Engineer: What is the target?

Analyst: Triosephosphate isomerase, a glycolytic enzyme, from Gemmatimonadota; the sequence may cover just one domain.

Engineer: And the site? We start with an 80-residue minibinder.

Target: MNHGPTEAAAVIETFLQRHAARDDRTVIMFPPAISLAAVREHTRERTDVKLGVQNVHTAEKGAFTGEISAGMAADAGASFVLVGHSERRHLFGETDEQTAQKCARVVGAGLTPVLCVGELLEQRERGETETVVLAQLRAGVSQLAVGDVRTMLVAYEPVWAIGTGRTATPADATAVHRVIREALRERVGASALDIPILYGGSVNASNAAALLAADQVDGLLVGGASLEPVGWASICGA

Starting binder: GRRRRDDEAIRRFLRRIIEELLRVIDRIDERLEYYRRRYRRGGGDDPDLLAKIRAAELLLEFLEAIVRILRRFVNRNIIV

In silico complex, binder last:
Amino acid sequence: MNHGPTEAAAVIETFLQRHAARDDRTVIMFPPAISLAAVREHTRERTDVKLGVQNVHTAEKGAFTGEISAGMAADAGASFVLVGHSERRHLFGETDEQTAQKCARVVGAGLTPVLCVGELLEQRERGETETVVLAQLRAGVSQLAVGDVRTMLVAYEPVWAIGTGRTATPADATAVHRVIREALRERVGASALDIPILYGGSVNASNAAALLAADQVDGLLVGGASLEPVGWASICGA
Amino acid sequence: GRRRRDDEAIRRFLRRIIEELLRVIDRIDERLEYYRRRYRRGGGDDPDLLAKIRAAELLLEFLEAIVRILRRFVNRNIIV
Repeated sequence: MNHGPTEAAAVIETFLQRHAARDDRTVIMFPPAISLAAVREHTRERTDVKLGVQNVHTAEKGAFTGEISAGMAADAGASFVLVGHSERRHLFGETDEQTAQKCARVVGAGLTPVLCVGELLEQRERGETETVVLAQLRAGVSQLAVGDVRTMLVAYEPVWAIGTGRTATPADATAVHRVIREALRERVGASALDIPILYGGSVNASNAAALLAADQVDGLLVGGASLEPVGWASICGA
Repeated sequence: GRRRRDDEAIRRFLRRIIEELLRVIDRIDERLEYYRRRYRRGGGDDPDLLAKIRAAELLLEFLEAIVRILRRFVNRNIIV
């Protein structure tokens, strides 16, 4: 819950002054829905910058006062939707069944889902990381046709790393990302090799380059560090 | 500029190569599933089928490694 339209515009202008377009980087911004139009206006000429929304409702339409639909997000100019973000799962009770419904709705609106998966600390300590992550992944894609799974993004966010200053080592990220890709390959065949898998969890300017260099890491999901535009530009330029 | 146009042409060419490799990998996957099915149906004790399975698995590992290398040259890292 950060950055209304006025502040988002100022943050984005600062970011764009610090991050020049690069052939080897794509930035996807996920402002709050009420700030999407402002961010879109300030990024219109940056083809390396894409836009998404943080959440949509599972319903296409209806009596859901205060919610936004995938169709509304598309109309507003979003191309991506976060699904199953750790805050939604753990603060708002978003279930695996709901992530499946959201992914299907997002694809049906012509948007690209970014499906977030990740284990809790206790699950990792019990050796359950792969089981938990695969259950979340398989549930999230369960209502998608094979062709639609080929188009999505997946983000691995170990919950114990979010906002804690603890992060997975590059080797830990590689290991879990490989498991995710193997499961995607069972579903879509060799095209799974082209599905981007992002790492999130206490990403900052000091660790971004090492994480990006890791095998099986195709990008980063940046949380709190993206709220400050100079530091975020440094991460995007790593 | 000319360097940027050349780089884009090379990138497009390598993407086409990646696409062909993915098709080859899919065909090998299909053949591997066929061999594995026959191996299981035959009681899991046919050394000629096992050798074919292992050879296909090694070839897949090799081709997948090539795809990963090429993807790092042609794809963009995504920052969200």

Analyst: The binder's two helices lie against the target's surface around R185, A190, L193 and D194, while its C-terminal strand pairs with target strands at T26 to I28 and L220 to V222. All structures and binding effects here are computed, with no experimental test.

Engineer: The first round makes two binder replacements, D26F and I78L. In the first helix, D26 hydrogen-bonds to the target's A190 backbone; in the strand, I78 packs against target I28, L153, P196 and L198. What happens?

Analyst: The variant ranks lower, and the start remains the parent sequence. No reliable binding arrangement emerges. Phenylalanine cannot make aspartate's side-chain hydrogen bond, which may matter, but this round cannot separate the replacements.

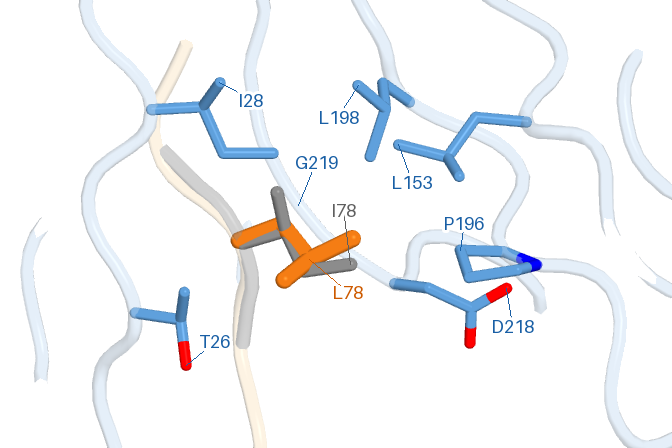
I78L near target I28, L153, P196 and L198, with the old side chain gray, the new one orange and target residues blue. In every panel, a dashed line is a polar contact in that particular model; a bond that most other predictions lack is treated as absent in the text.

Engineer: What about L22W and R68H? L22, in the first helix, rests on target A190 and L193, and R68, in the second, forms a salt bridge with target D215.

Analyst: They are expected to reduce affinity and are dropped. The binder's placement is uncertain, but tryptophan may be too bulky here, and the shorter, mostly neutral histidine substitutes poorly for arginine.

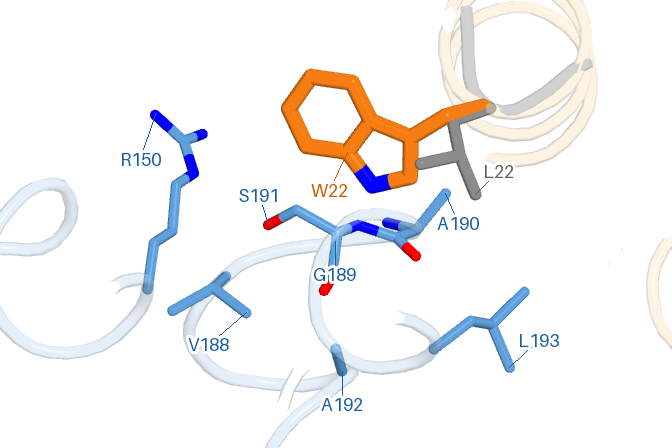
L22W laid onto the earlier design's pose, near target A190 and L193.

Engineer: Suppose we take L22K with V80M. L22 has those same contacts, and V80, ending the strand, touches target I28, F30, L198 and L221.

Analyst: This ranks higher and becomes the parent sequence. K22 stays against A190 and forms a salt bridge with target D194. M80 keeps valine's contacts and also reaches target V114. Charge pairing, fuller hydrophobic packing or both could account for the gain.

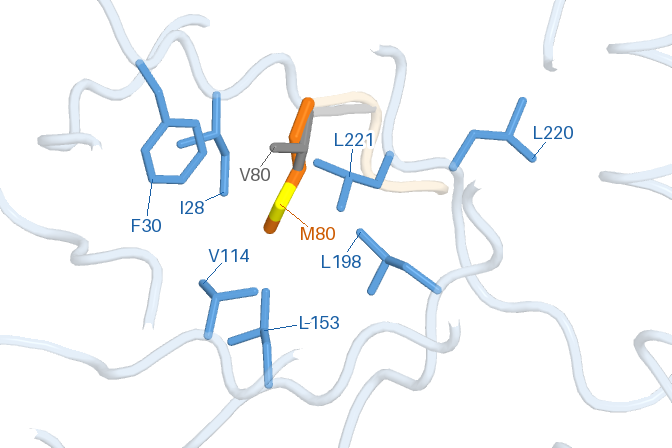
V80M among target I28, F30, V114, L198 and L221.

Engineer: Then K22N and M80G, replacing the lysine paired with D194 and the methionine in that hydrophobic pocket?

Analyst: The design ranks far lower, so K22 and M80 stay. N22 offers D194 a hydrogen bond in place of the salt bridge. G80 keeps the backbone pairing but loses all side-chain packing. An emptied pocket is a plausible cost, though the lost charge may contribute.

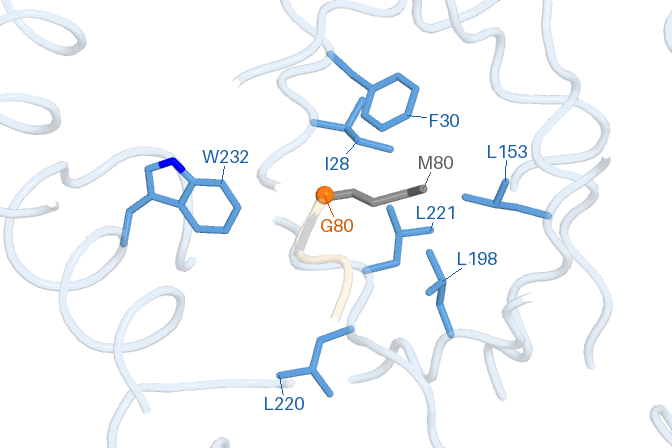
M80G near target I28, F30, L198 and L221.

Engineer: How do R3F and R71V fare? R3, in the opening loop, has no lasting target contact. R71, in the second helix, hydrogen-bonds to the target's L193 backbone, packs on L193 and D194, and forms a salt bridge with D194.

Analyst: They are expected to enhance affinity, and both join the parent sequence. F3 has no persistent contact either, and V71 only packs against D194. However, binder R68 leaves D215, packs against target R181 and L193, and takes over the backbone hydrogen bond. The smaller valine may make room for it.

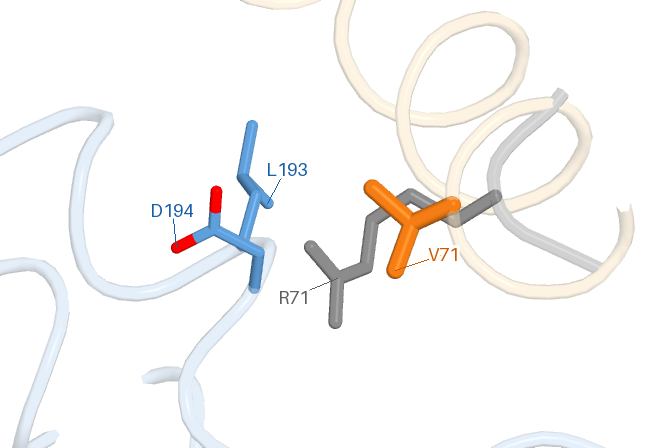
R71V beside target L193 and D194.

Engineer: Consider R76P and N77K. R76, in the loop before the strand, lies along target D23 to T26 and hydrogen-bonds to the backbone of target R22, D23 and R25. N77 pairs with D24 and T26 and touches R25, L212 and D218, all on the target.

Analyst: The pair ranks higher and is carried forward. P76 keeps only packing against D24 and R25. K77 preserves the strand pairing, packs against D218, and hydrogen-bonds to the target backbone at L212 and V217. Proline may stiffen the approach to the strand, while lysine's amino group suits backbone carbonyls; their shares are unresolved.

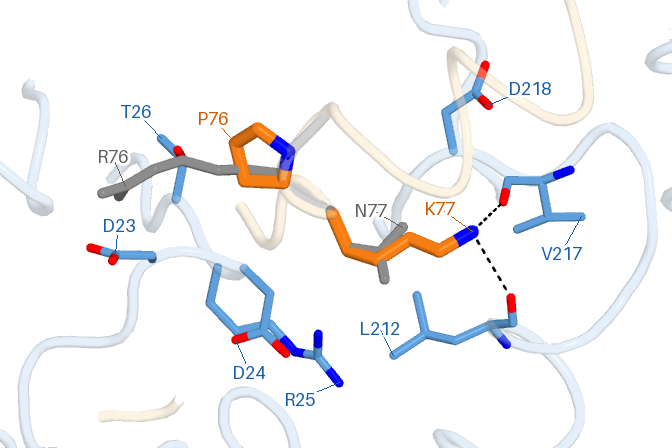
R76P and N77K near target D24, R25, L212, V217 and D218.

Engineer: And I18K with L58A? I18, in the first helix, just grazes target D194; L58, in the second, makes no sustained target contact.

Analyst: The ranking is about level, so the parent sequence stands. K18 forms a salt bridge with D194, and A58 stays clear of the target. Since K22 already pairs with D194, another partner may add little.

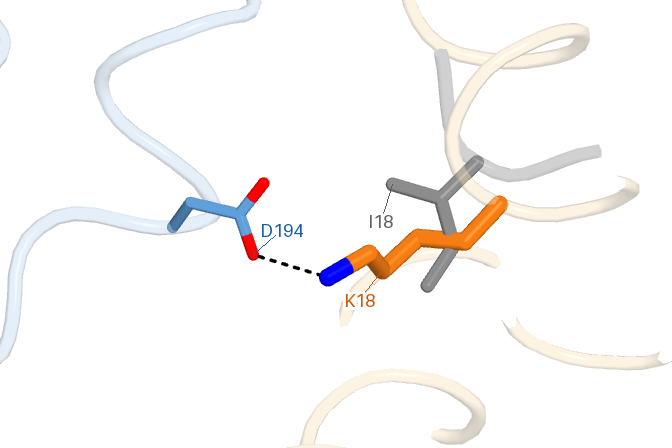
I18K beside target D194.

Engineer: What follows from K22E and K77D? K22 contacts target A190 and D194, and K77 hydrogen-bonds to the target's L212 and V217 backbone.

Analyst: A large reduction in affinity is predicted, and both lysines are retained. No dependable complex is modelled. The replacements would put negative charges near target D194 and D218, so repulsion at either or both is a likely explanation.

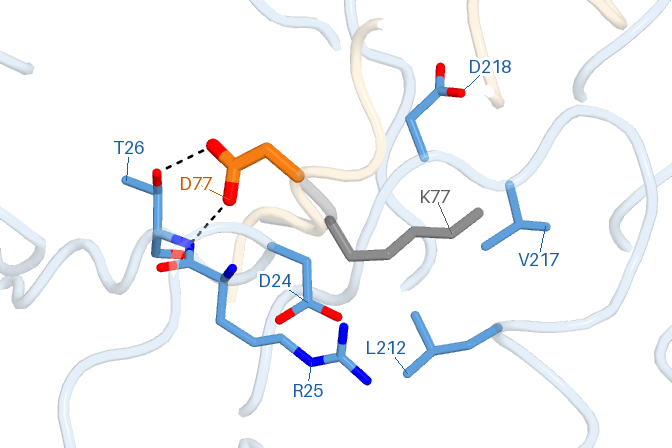
K77D near target R25, L212, V217 and D218.

Engineer: Take R12A with I78L. R12, in the first helix, lacks a stable target contact, and I78 still packs against target I28, L153, P196 and L198.

Analyst: Expected affinity is essentially unchanged, and neither is adopted. A12 stays off the interface. L78 trades I28 for T26, keeping its other packing and its backbone pairing. Leucine seems tolerated, which points toward D26F as the trouble in the first round, although the parent sequence has changed since.

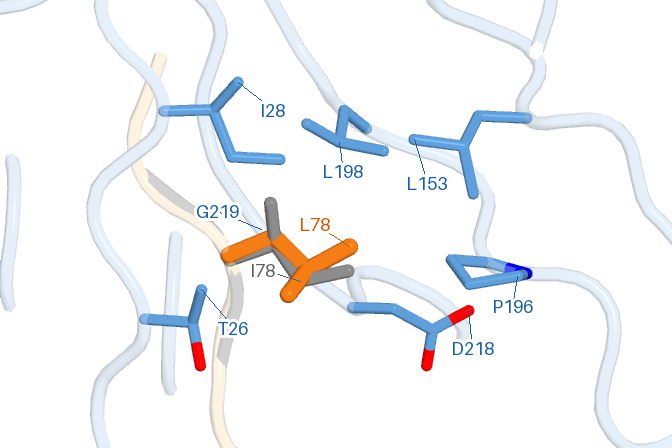
I78L near target T26, I28, L153, P196 and L198.

Engineer: What of D26V and R68E? D26 hydrogen-bonds to the target's A190 backbone. R68 now packs against target R181 and L193, hydrogen-bonds to the L193 backbone, and forms a salt bridge with target D218.

Analyst: This variant ranks lower and is set aside. V26 only brushes A190, and E68 keeps just the packing against L193. Losing polar anchors on both helices probably explains the decline, though either could dominate.

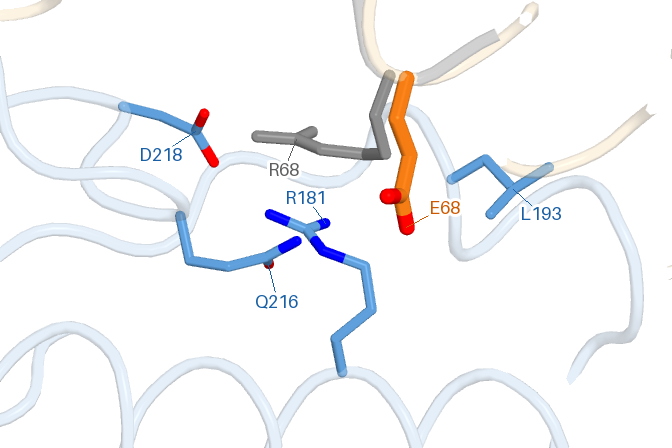
R68E near target R181, L193 and D218.

Engineer: G1S and R2Q change the opening loop, where neither original residue holds on to the target. Any effect?

Analyst: The design ranks about the same, leaving the parent sequence in place. S1 and Q2 also form no lasting contacts, which probably explains it.

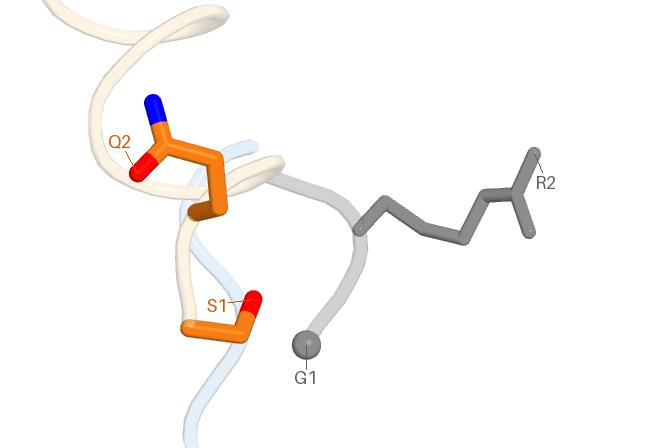
G1S and R2Q, with the old binder laid onto the new pose and no target residue close enough to draw.

Engineer: How about R41A in the first helix and L70I in the second? Neither old side chain regularly meets the target.

Analyst: Predicted affinity holds steady, and the parent sequence is kept. Both new residues remain off the interface, and isoleucine likely preserves leucine's hydrophobic role within the binder.

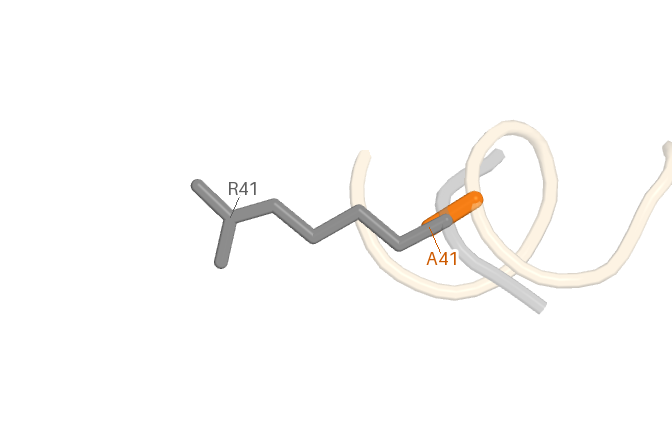
R41A, with no target residue close enough to draw.

Engineer: And F3G with E64D? F3 makes no consistent target contact, while E64, in the second helix, forms a salt bridge with target R185 and packs against L193.

Analyst: They leave the ranking much as it is and are not retained. The shorter D64 keeps both interactions, and G3 stays unengaged. Phenylalanine thus looks dispensable, suggesting that R71V drives the gain in the fifth round.

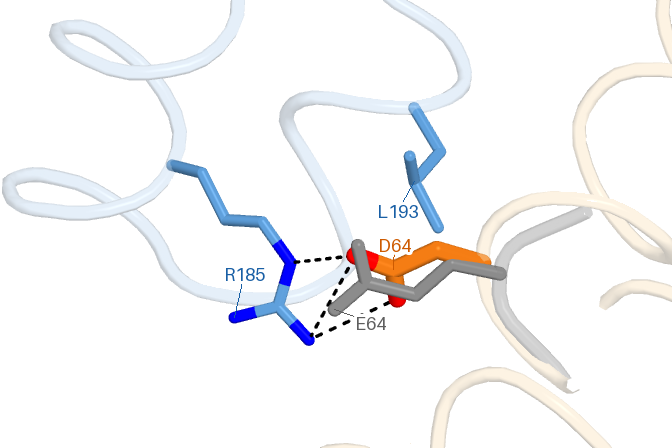
E64D beside target R185 and L193.

Engineer: What do F3L and E8D do? Neither F3 nor E8, early in the first helix, has a steady partner on the target.

Analyst: No appreciable change in affinity is expected, so the parent sequence continues. L3 finds no partner. D8 comes near the like-charged target D23, apparently too peripheral an encounter to matter.

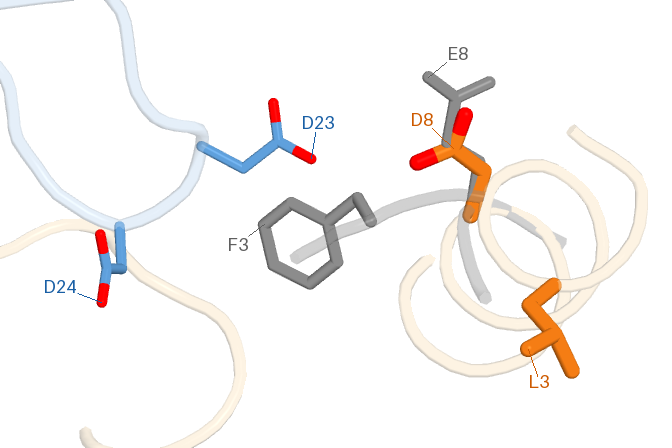
E8D and F3L, with target D23 and D24.

Engineer: Consider E64I with I78L. E64 contacts target R185 and L193, and I78 occupies the hydrophobic patch around target L153 and L198.

Analyst: The variant ranks roughly even, and E64 and I78 stay. I64 loses the salt bridge but packs against R185 and L193, while L78 again exchanges I28 for T26. Packing may compensate for the lost charge, so that salt bridge appears optional.

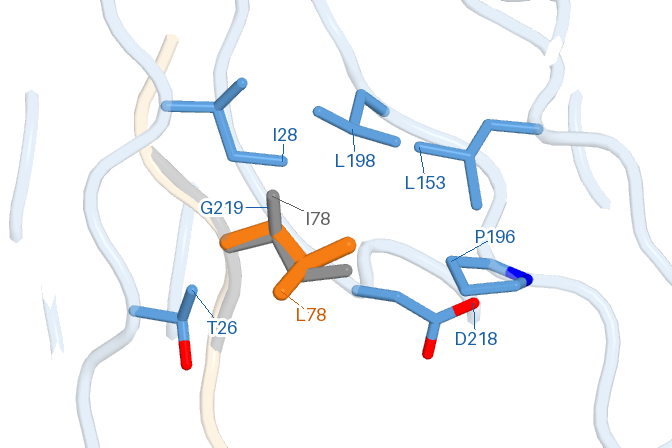
I78L among target T26, I28, L153, P196 and L198.

Engineer: Which design is best overall?

Analyst: The parent sequence from the sixth round, carrying R3F, L22K, R71V, R76P, N77K and V80M. It ranks far higher than the start, with a confidently predicted interface.

Final binder: GRFRRDDEAIRRFLRRIIEELKRVIDRIDERLEYYRRRYRRGGGDDPDLLAKIRAAELLLEFLEAIVRILVRFVNPKIIM

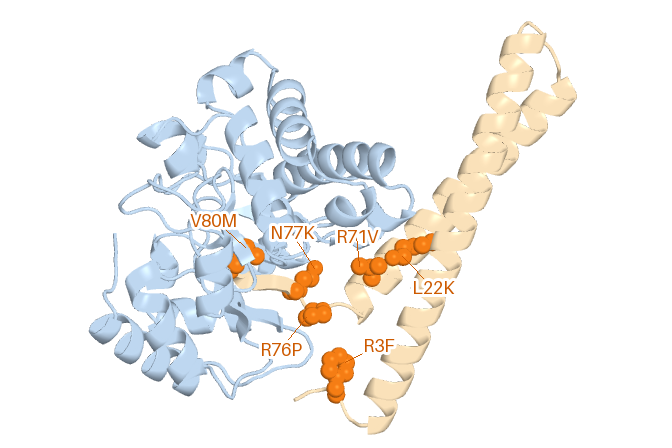
The whole final complex, with the target pale blue, the binder pale orange and side chains that differ from the start as orange spheres.

Engineer: So what does this target want from a binder?

Analyst: The predictions favor a strand at binder positions 77 to 80 that pairs with target strands on both sides and presents hydrophobic side chains: isoleucine or leucine at 78, methionine at 80, and the unvaried I79 against target L212, L220 and C236. Proline at 76 with lysine at 77 suits its entrance.

On the binder's helices, they favor lysine at 22 for target D194, aspartate at 26 for the A190 backbone, and arginine at 68 for L193 and D218, with a compact valine at 71. Position 64 accepts an acid or isoleucine, and the opening loop is permissive.

They argue against acids at 22, 68 and 77, tryptophan at 22, hydrophobic residues at 26, and glycine at 80. Each of those comes paired with another replacement, so its individual cost remains an inference.